Biochemist: The target is the sigma subunit of a eukaryotic AP complex, an adaptor in vesicle traffic. Its site is a mostly helical surface with an adjoining loop.

The target's sequence is MLKFLLLVNKQGHTRVSQYYEHLDLEERTNIEAEITRKCLARSDDQCPFMEFKNFKVVYRRYASLLFIVGVDSDENELSILEFIHNFVETLDRYFSNVCELDVSLLFNILLTSLFYGKETN

The starting minibinder, 88 residues long, is SLPPLTPEDRAEILRFVRLLLEAARLYVRYGIPITRDEKRGFRRFLRKVGAGKERFEAQGDDADVRELVRLFREFKAAVEAVLRMPSQ

Computed backbone of the complex, before any changes:
Amino acid sequence: MLKFLLLVNKQGHTRVSQYYEHLDLEERTNIEAEITRKCLARSDDQCPFMEFKNFKVVYRRYASLLFIVGVDSDENELSILEFIHNFVETLDRYFSNVCELDVSLLFNILLTSLFYGKETN
Amino acid sequence: SLPPLTPEDRAEILRFVRLLLEAARLYVRYGIPITRDEKRGFRRFLRKVGAGKERFEAQGDDADVRELVRLFREFKAAVEAVLRMPSQ
């Protein structure tokens, strides 16, 4: 199950946050701060997977954005990384004049649609 | 001016447009709550896909071009349905 989506700029400011399960504001704030800190501290050579509490976290840098996706143990984190890779490669090669807002809205739309049925049954 | 598309570029673009089409259809099918900004996102990407369709067409008339034209037509219809959904 998809748990959360974060898009964070290079200064650590959250541009998009989407949570697919209920978390109170304190929990969300802690997740955003800690996950952002850990992902920004890692080098580009490190494995783009990590564990955080009971989540698997997949992340990838693209231009000025850091794409961060949290999933549970039932999800294939390699499939999420491949999705992020294909998404960014397609934007880079096919679409000109794509701004940070377009990337953020489109990524949110695509991930939300893929996982919405699991929440609403 | 963008460089000519390789076969691999074409395959990735077709896959991406299929993902966009499926996203639009799922929003309508499940009545996924949608904001005015998200509707604007669908409109912006419909225009960008249209421009990309023209790029494919400029390279010739083959199976990939015909498939993209078909997908664009379906995506346009699906986005129009999304835009008719109530906004949050």

What kind of evidence is there for its variants?

Structural biologist: All structures and binding effects here are predictions, and none of these binders has been made or assayed. Each trial alters the incumbent, the best design so far, and is compared with it.

Biochemist: What happens in trial 1, with F16N, F42V and R44H?

Structural biologist: The variant is predicted to bind more weakly. In the incumbent, F16 of helix 1 rests against the target's F87, T90, F95 and L106. On helix 2, F42 meets target I109 and R44 forms a salt bridge with target D102. The variant has no reliable pose, so its contacts are unknown. Losing two rings and a charge plausibly hurts, but their effects cannot be separated.

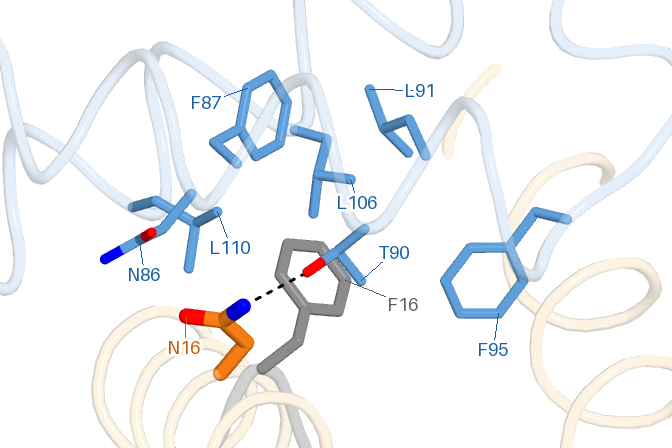
F16N is shown near target F87, T90, F95 and L106, with the old side chain gray, the new one orange and target residues blue. Here and below, any dashes link polar atoms that lie close in one sampled model; only those that persist from model to model count as bonds in the text.

Biochemist: And P33L in trial 2?

Structural biologist: It comes out behind in the prediction. P33 sits in a binder loop and only grazes target Y116, and the leucine variant cannot be placed with confidence. So faint a contact explains little; perhaps proline's rigidity helps shape the loop.

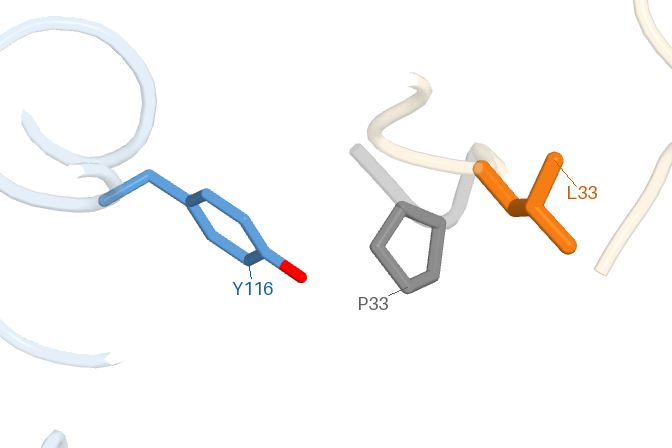
P33L is shown beside target Y116, with the variant laid onto the earlier design's pose.

Biochemist: Trial 3 combines F16N, R44T and K48N. How does it fare?

Structural biologist: Weaker binding is predicted. Besides F16 and R44, this removes K48 of helix 2, which lies against target F95, hydrogen-bonds to the backbone of N97 and pairs with D102. The new pose is uncertain. The cost may come from putting a polar amide on a greasy patch, from removing both positive partners of target D102, or from both.

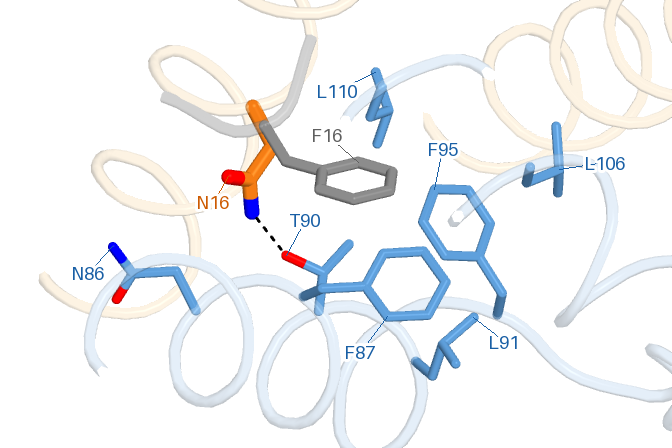
F16N is shown among target F87, T90, L91, F95 and L106.

Biochemist: What about Y27F, I32P and M85Q in trial 4?

Structural biologist: That set falls behind the incumbent in the prediction. Y27 of helix 1 ordinarily contacts target I109 and S113, while the binder's loop residue I32 leans on target Y116. Binder M85 has no lasting contact. With no trustworthy pose for the variant, I can only suggest that the lost hydroxyl or a loop distorted by proline matters.

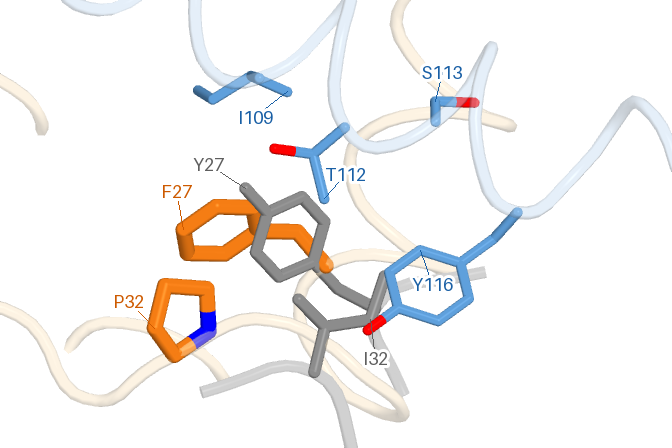
Y27F and I32P are shown with target I109, T112, S113 and Y116.

Biochemist: Trial 5 is R15M. What is the result?

Structural biologist: It is predicted to bind more tightly and becomes the incumbent. R15, on helix 1, just brushes target N86, and methionine finds no regular partner. Elsewhere, binder F45 gains contact with target L105, while D9 loses its salt bridge to target R93 and Y27 loses target I109. These contacts do not readily explain the gain.

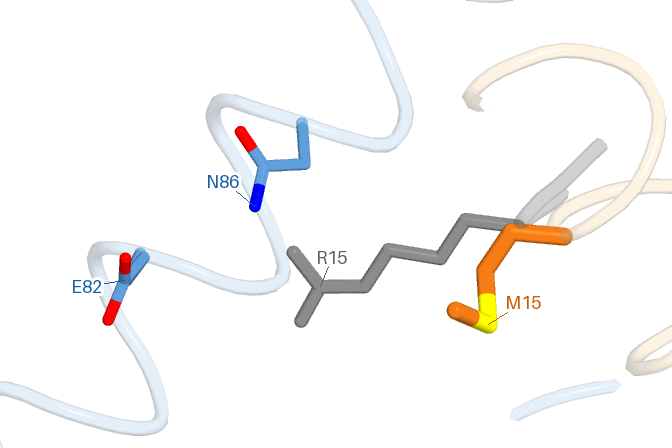
R15M is shown near target E82 and N86.

Biochemist: How do M15R, L26T and E38L do in trial 6?

Structural biologist: They come out far ahead in the prediction, and all are carried forward, which restores arginine at binder position 15, now skimming target T90. On helix 1, T26 keeps leucine's contact with target S113. On helix 2, L38 gives up glutamate's hydrogen bond to target N108 but stays against I109. Binder Y27 regains target I109, and Y30 picks up target Y116. Leucine probably suits this nonpolar stretch better than a carboxylate, though no replacement here is tested alone.

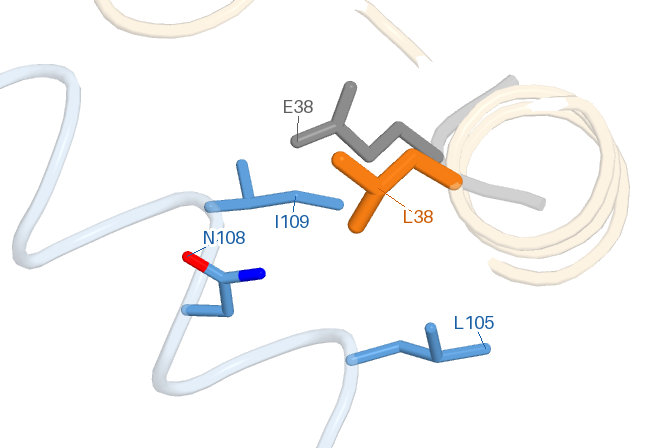
E38L is shown with target L105, N108 and I109.

Biochemist: And trial 7, L20F?

Structural biologist: This variant is predicted to bind much more tightly and takes over as incumbent. Leucine at this helix 1 position hardly reaches target L106 and L110, whereas phenylalanine settles against both and against I109. Neighboring contacts shift: for example, binder F16 loses target L106, while F45 gains target F95 and D37 gains target L105. The larger ring seems to fill hydrophobic space that leucine leaves open.

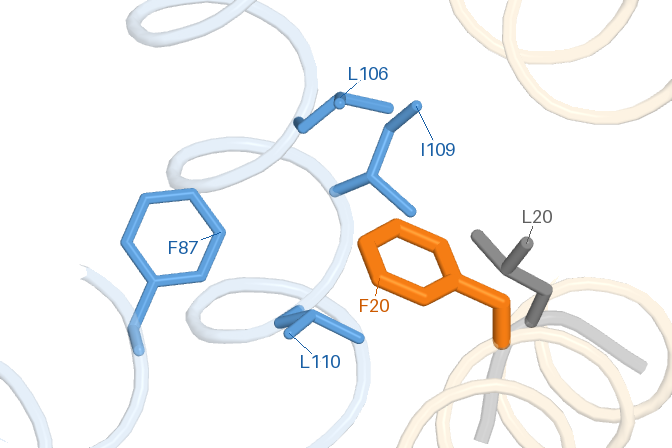
L20F is shown among target F87, L106, I109 and L110.

Biochemist: What does F16L do in trial 8?

Structural biologist: The prediction puts it behind. Phenylalanine spans target F87, T90, L91 and F95, but leucine retains only T90 and L91. Binder F20 picks up target F87, apparently without making up for the smaller side chain.

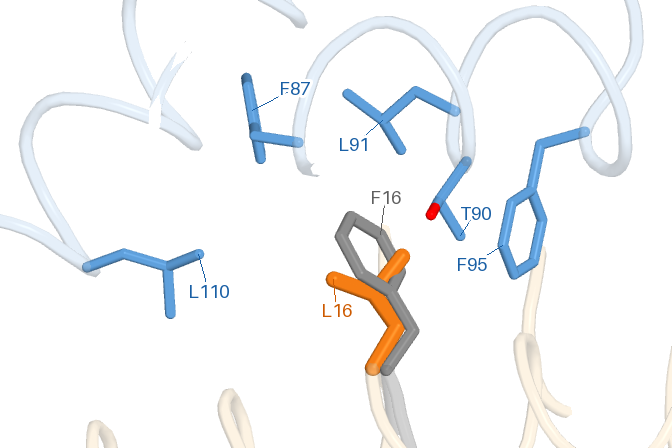
F16L is shown with target F87, T90, L91 and F95.

Biochemist: And F16Y in trial 9?

Structural biologist: Predicted binding is about the same, so the incumbent stays. Tyrosine keeps target F87 and T90, exchanges L91 and F95 for L110, and hydrogen-bonds to the backbone of F87. Binder E12 gains a hydrogen bond to target T90, while T26 loses target S113. Either aromatic ring appears to serve, with no net benefit from the hydroxyl.

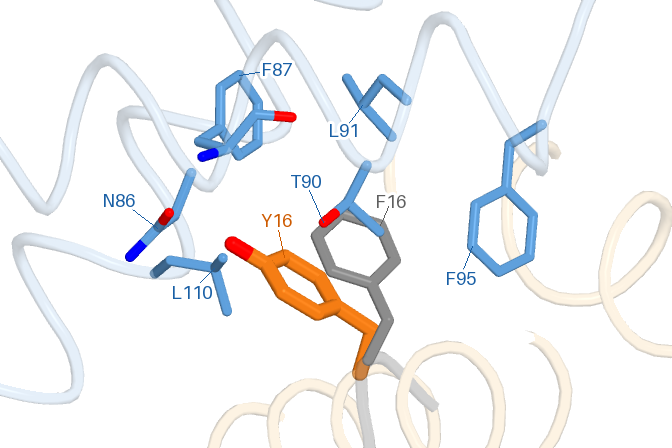
F16Y is shown with target F87, T90, L91, F95 and L110.

Biochemist: Trial 10 brings R15E, F16M and Y30I. Where does it land?

Structural biologist: Far behind in the prediction. Binder position 15 has no stable contact before or after. M16 retains target F87, T90 and F95 but misses L91. On helix 1, I30 still meets target Y116 and T120 but cannot make tyrosine's hydrogen bond to T120. The lost rings, the lost bond and the charge reversal could each contribute.

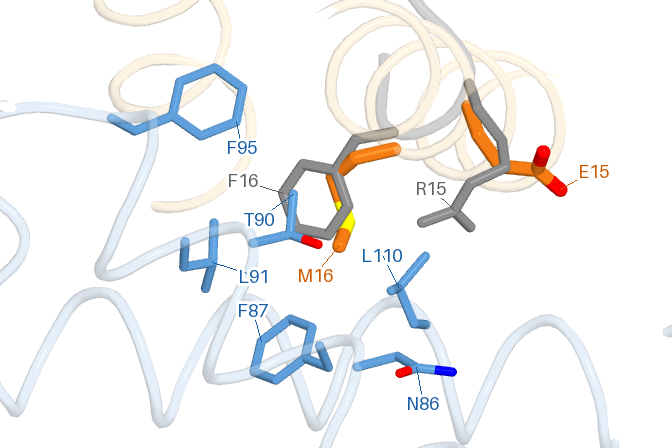
F16M and R15E are shown near target N86, F87, T90, L91 and F95.

Biochemist: What about F16P in trial 11?

Structural biologist: It is predicted to bind more weakly. Proline touches target T90 and F95 but not F87 or L91. Binder D9 also loses its hydrogen bond to target Y94, and L38 loses target I109. Like leucine, proline probably covers too little of the patch, and it may also disturb helix 1.

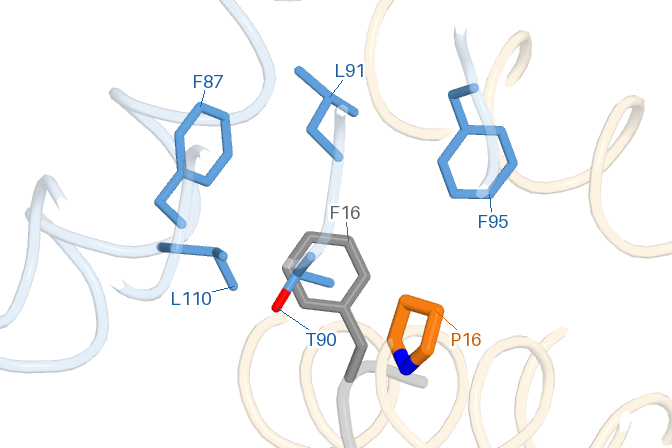
F16P is shown with target F87, T90, L91 and F95.

Biochemist: How does E12G compare in trial 12?

Structural biologist: It comes out roughly level in the prediction and is not kept. E12, on helix 1, lies against target Y94, whereas glycine makes only glancing contact with T90 and Y94. That suggests the glutamate side chain adds little overall.

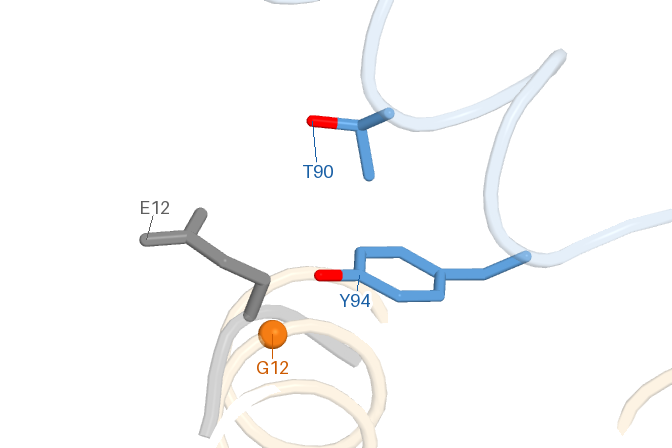
E12G is shown beside target T90 and Y94.

Biochemist: And Y27L in trial 13?

Structural biologist: The variant is predicted to bind much more weakly. Tyrosine rests on target I109, while leucine meets S113 instead. Binder Y30 also loses its packing and hydrogen bond with target T120, and L38 trades target L105 for T112. The tyrosine may therefore help seat this whole part of the interface.

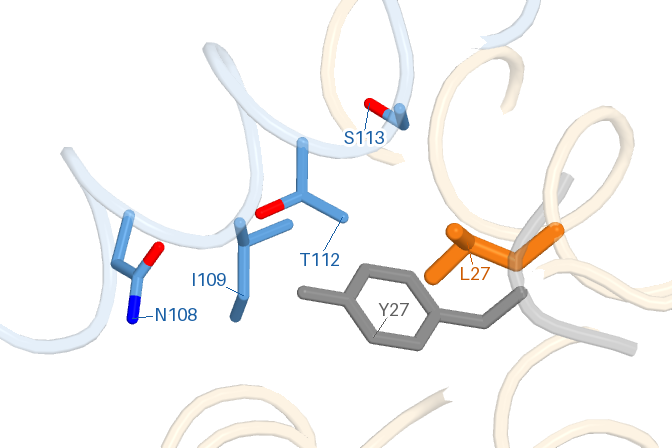
Y27L is shown with target N108, I109, T112 and S113.

Biochemist: Trial 14 has L2N, D9M and P33Y. What follows?

Structural biologist: It comes out far behind in the prediction. In the incumbent, loop residue L2 has no persistent contact, D9 of helix 1 touches and hydrogen-bonds to target Y94, and P33 is at the fringe of target Y116. No dependable pose emerges for the variant. Losing the proline is a suspect, given P33L, but the other replacements may matter too.

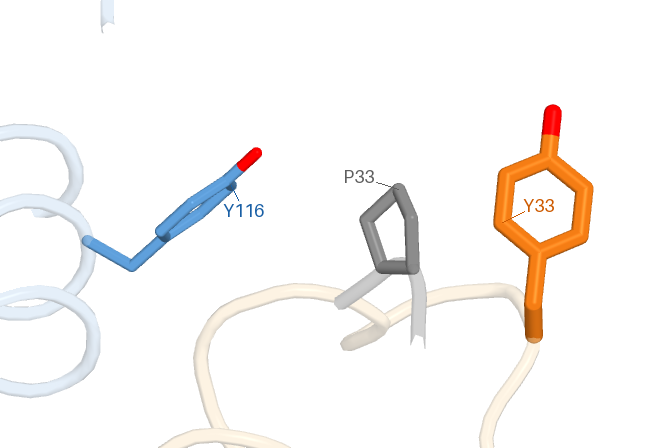
P33Y is shown beside target Y116, with the variant superimposed on the earlier design's pose.

Biochemist: What of E12K, I13V and F45V in trial 15?

Structural biologist: Much weaker binding is predicted. K12 exchanges glutamate's contact with target Y94 for a salt bridge to E89, but sits near the target's positive R93. V13, on helix 1, keeps isoleucine's contact with target Y94. On helix 2, V45 holds target L106 but loses phenylalanine's contact with F95. Binder D9 also leaves target Y94 for R93. Charge repulsion and thinner packing on the target's rings are both plausible causes.

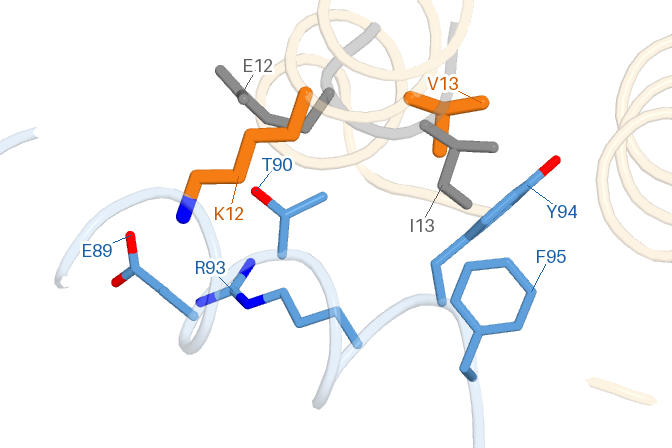
E12K and I13V are shown near target E89, R93, Y94 and F95.

Biochemist: And L5I in trial 16?

Structural biologist: Predicted binding is essentially unchanged, and the incumbent stands. Neither side chain at this binder loop position engages the target consistently, which fits a neutral result.

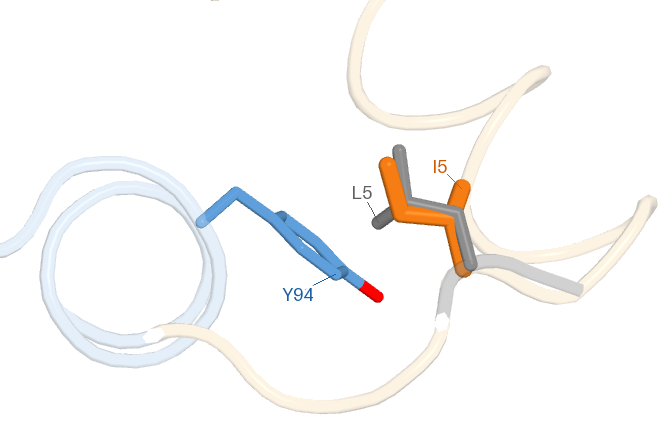
L5I is shown with target Y94.

Biochemist: Which design is best overall?

Structural biologist: The one from trial 7, which is predicted to bind far more tightly than the start and has a confidently modelled interface. It carries L20F, L26T and E38L.

Its sequence is SLPPLTPEDRAEILRFVRLFLEAARTYVRYGIPITRDLKRGFRRFLRKVGAGKERFEAQGDDADVRELVRLFREFKAAVEAVLRMPSQ

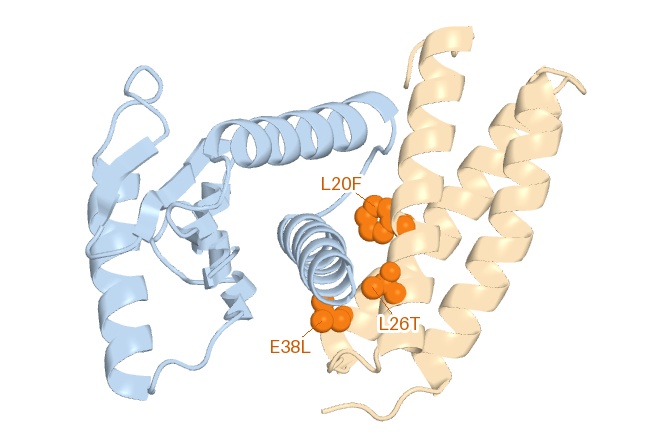
The whole final complex is shown with the target pale blue, the binder pale orange and the side chains that differ from the start as orange spheres.

Biochemist: So what does this target want from a binder?

Structural biologist: The predictions favor a row of aromatic side chains along binder helix 1: phenylalanine or tyrosine at 16 against target F87 and T90, phenylalanine at 20 against target L106, I109 and L110, and tyrosine at 27 against target I109. Leucine does worse at each of these positions.

Other preferences are less certain because they rest on combined replacements. The favored design has Y30 hydrogen-bonding to target T120, nonpolar L38 and F42 over target I109, and F45 across target F95 and L106. Its R44 pairs with target D102, K48 hydrogen-bonds to the target's loop backbone, and D9 hydrogen-bonds to target Y94.

Binder positions 5 and 12 tolerate isoleucine and glycine, respectively. The predictions argue against shrinking the interface rings, putting proline at binder position 16, or replacing the binder's loop proline at 33 with a bulky residue.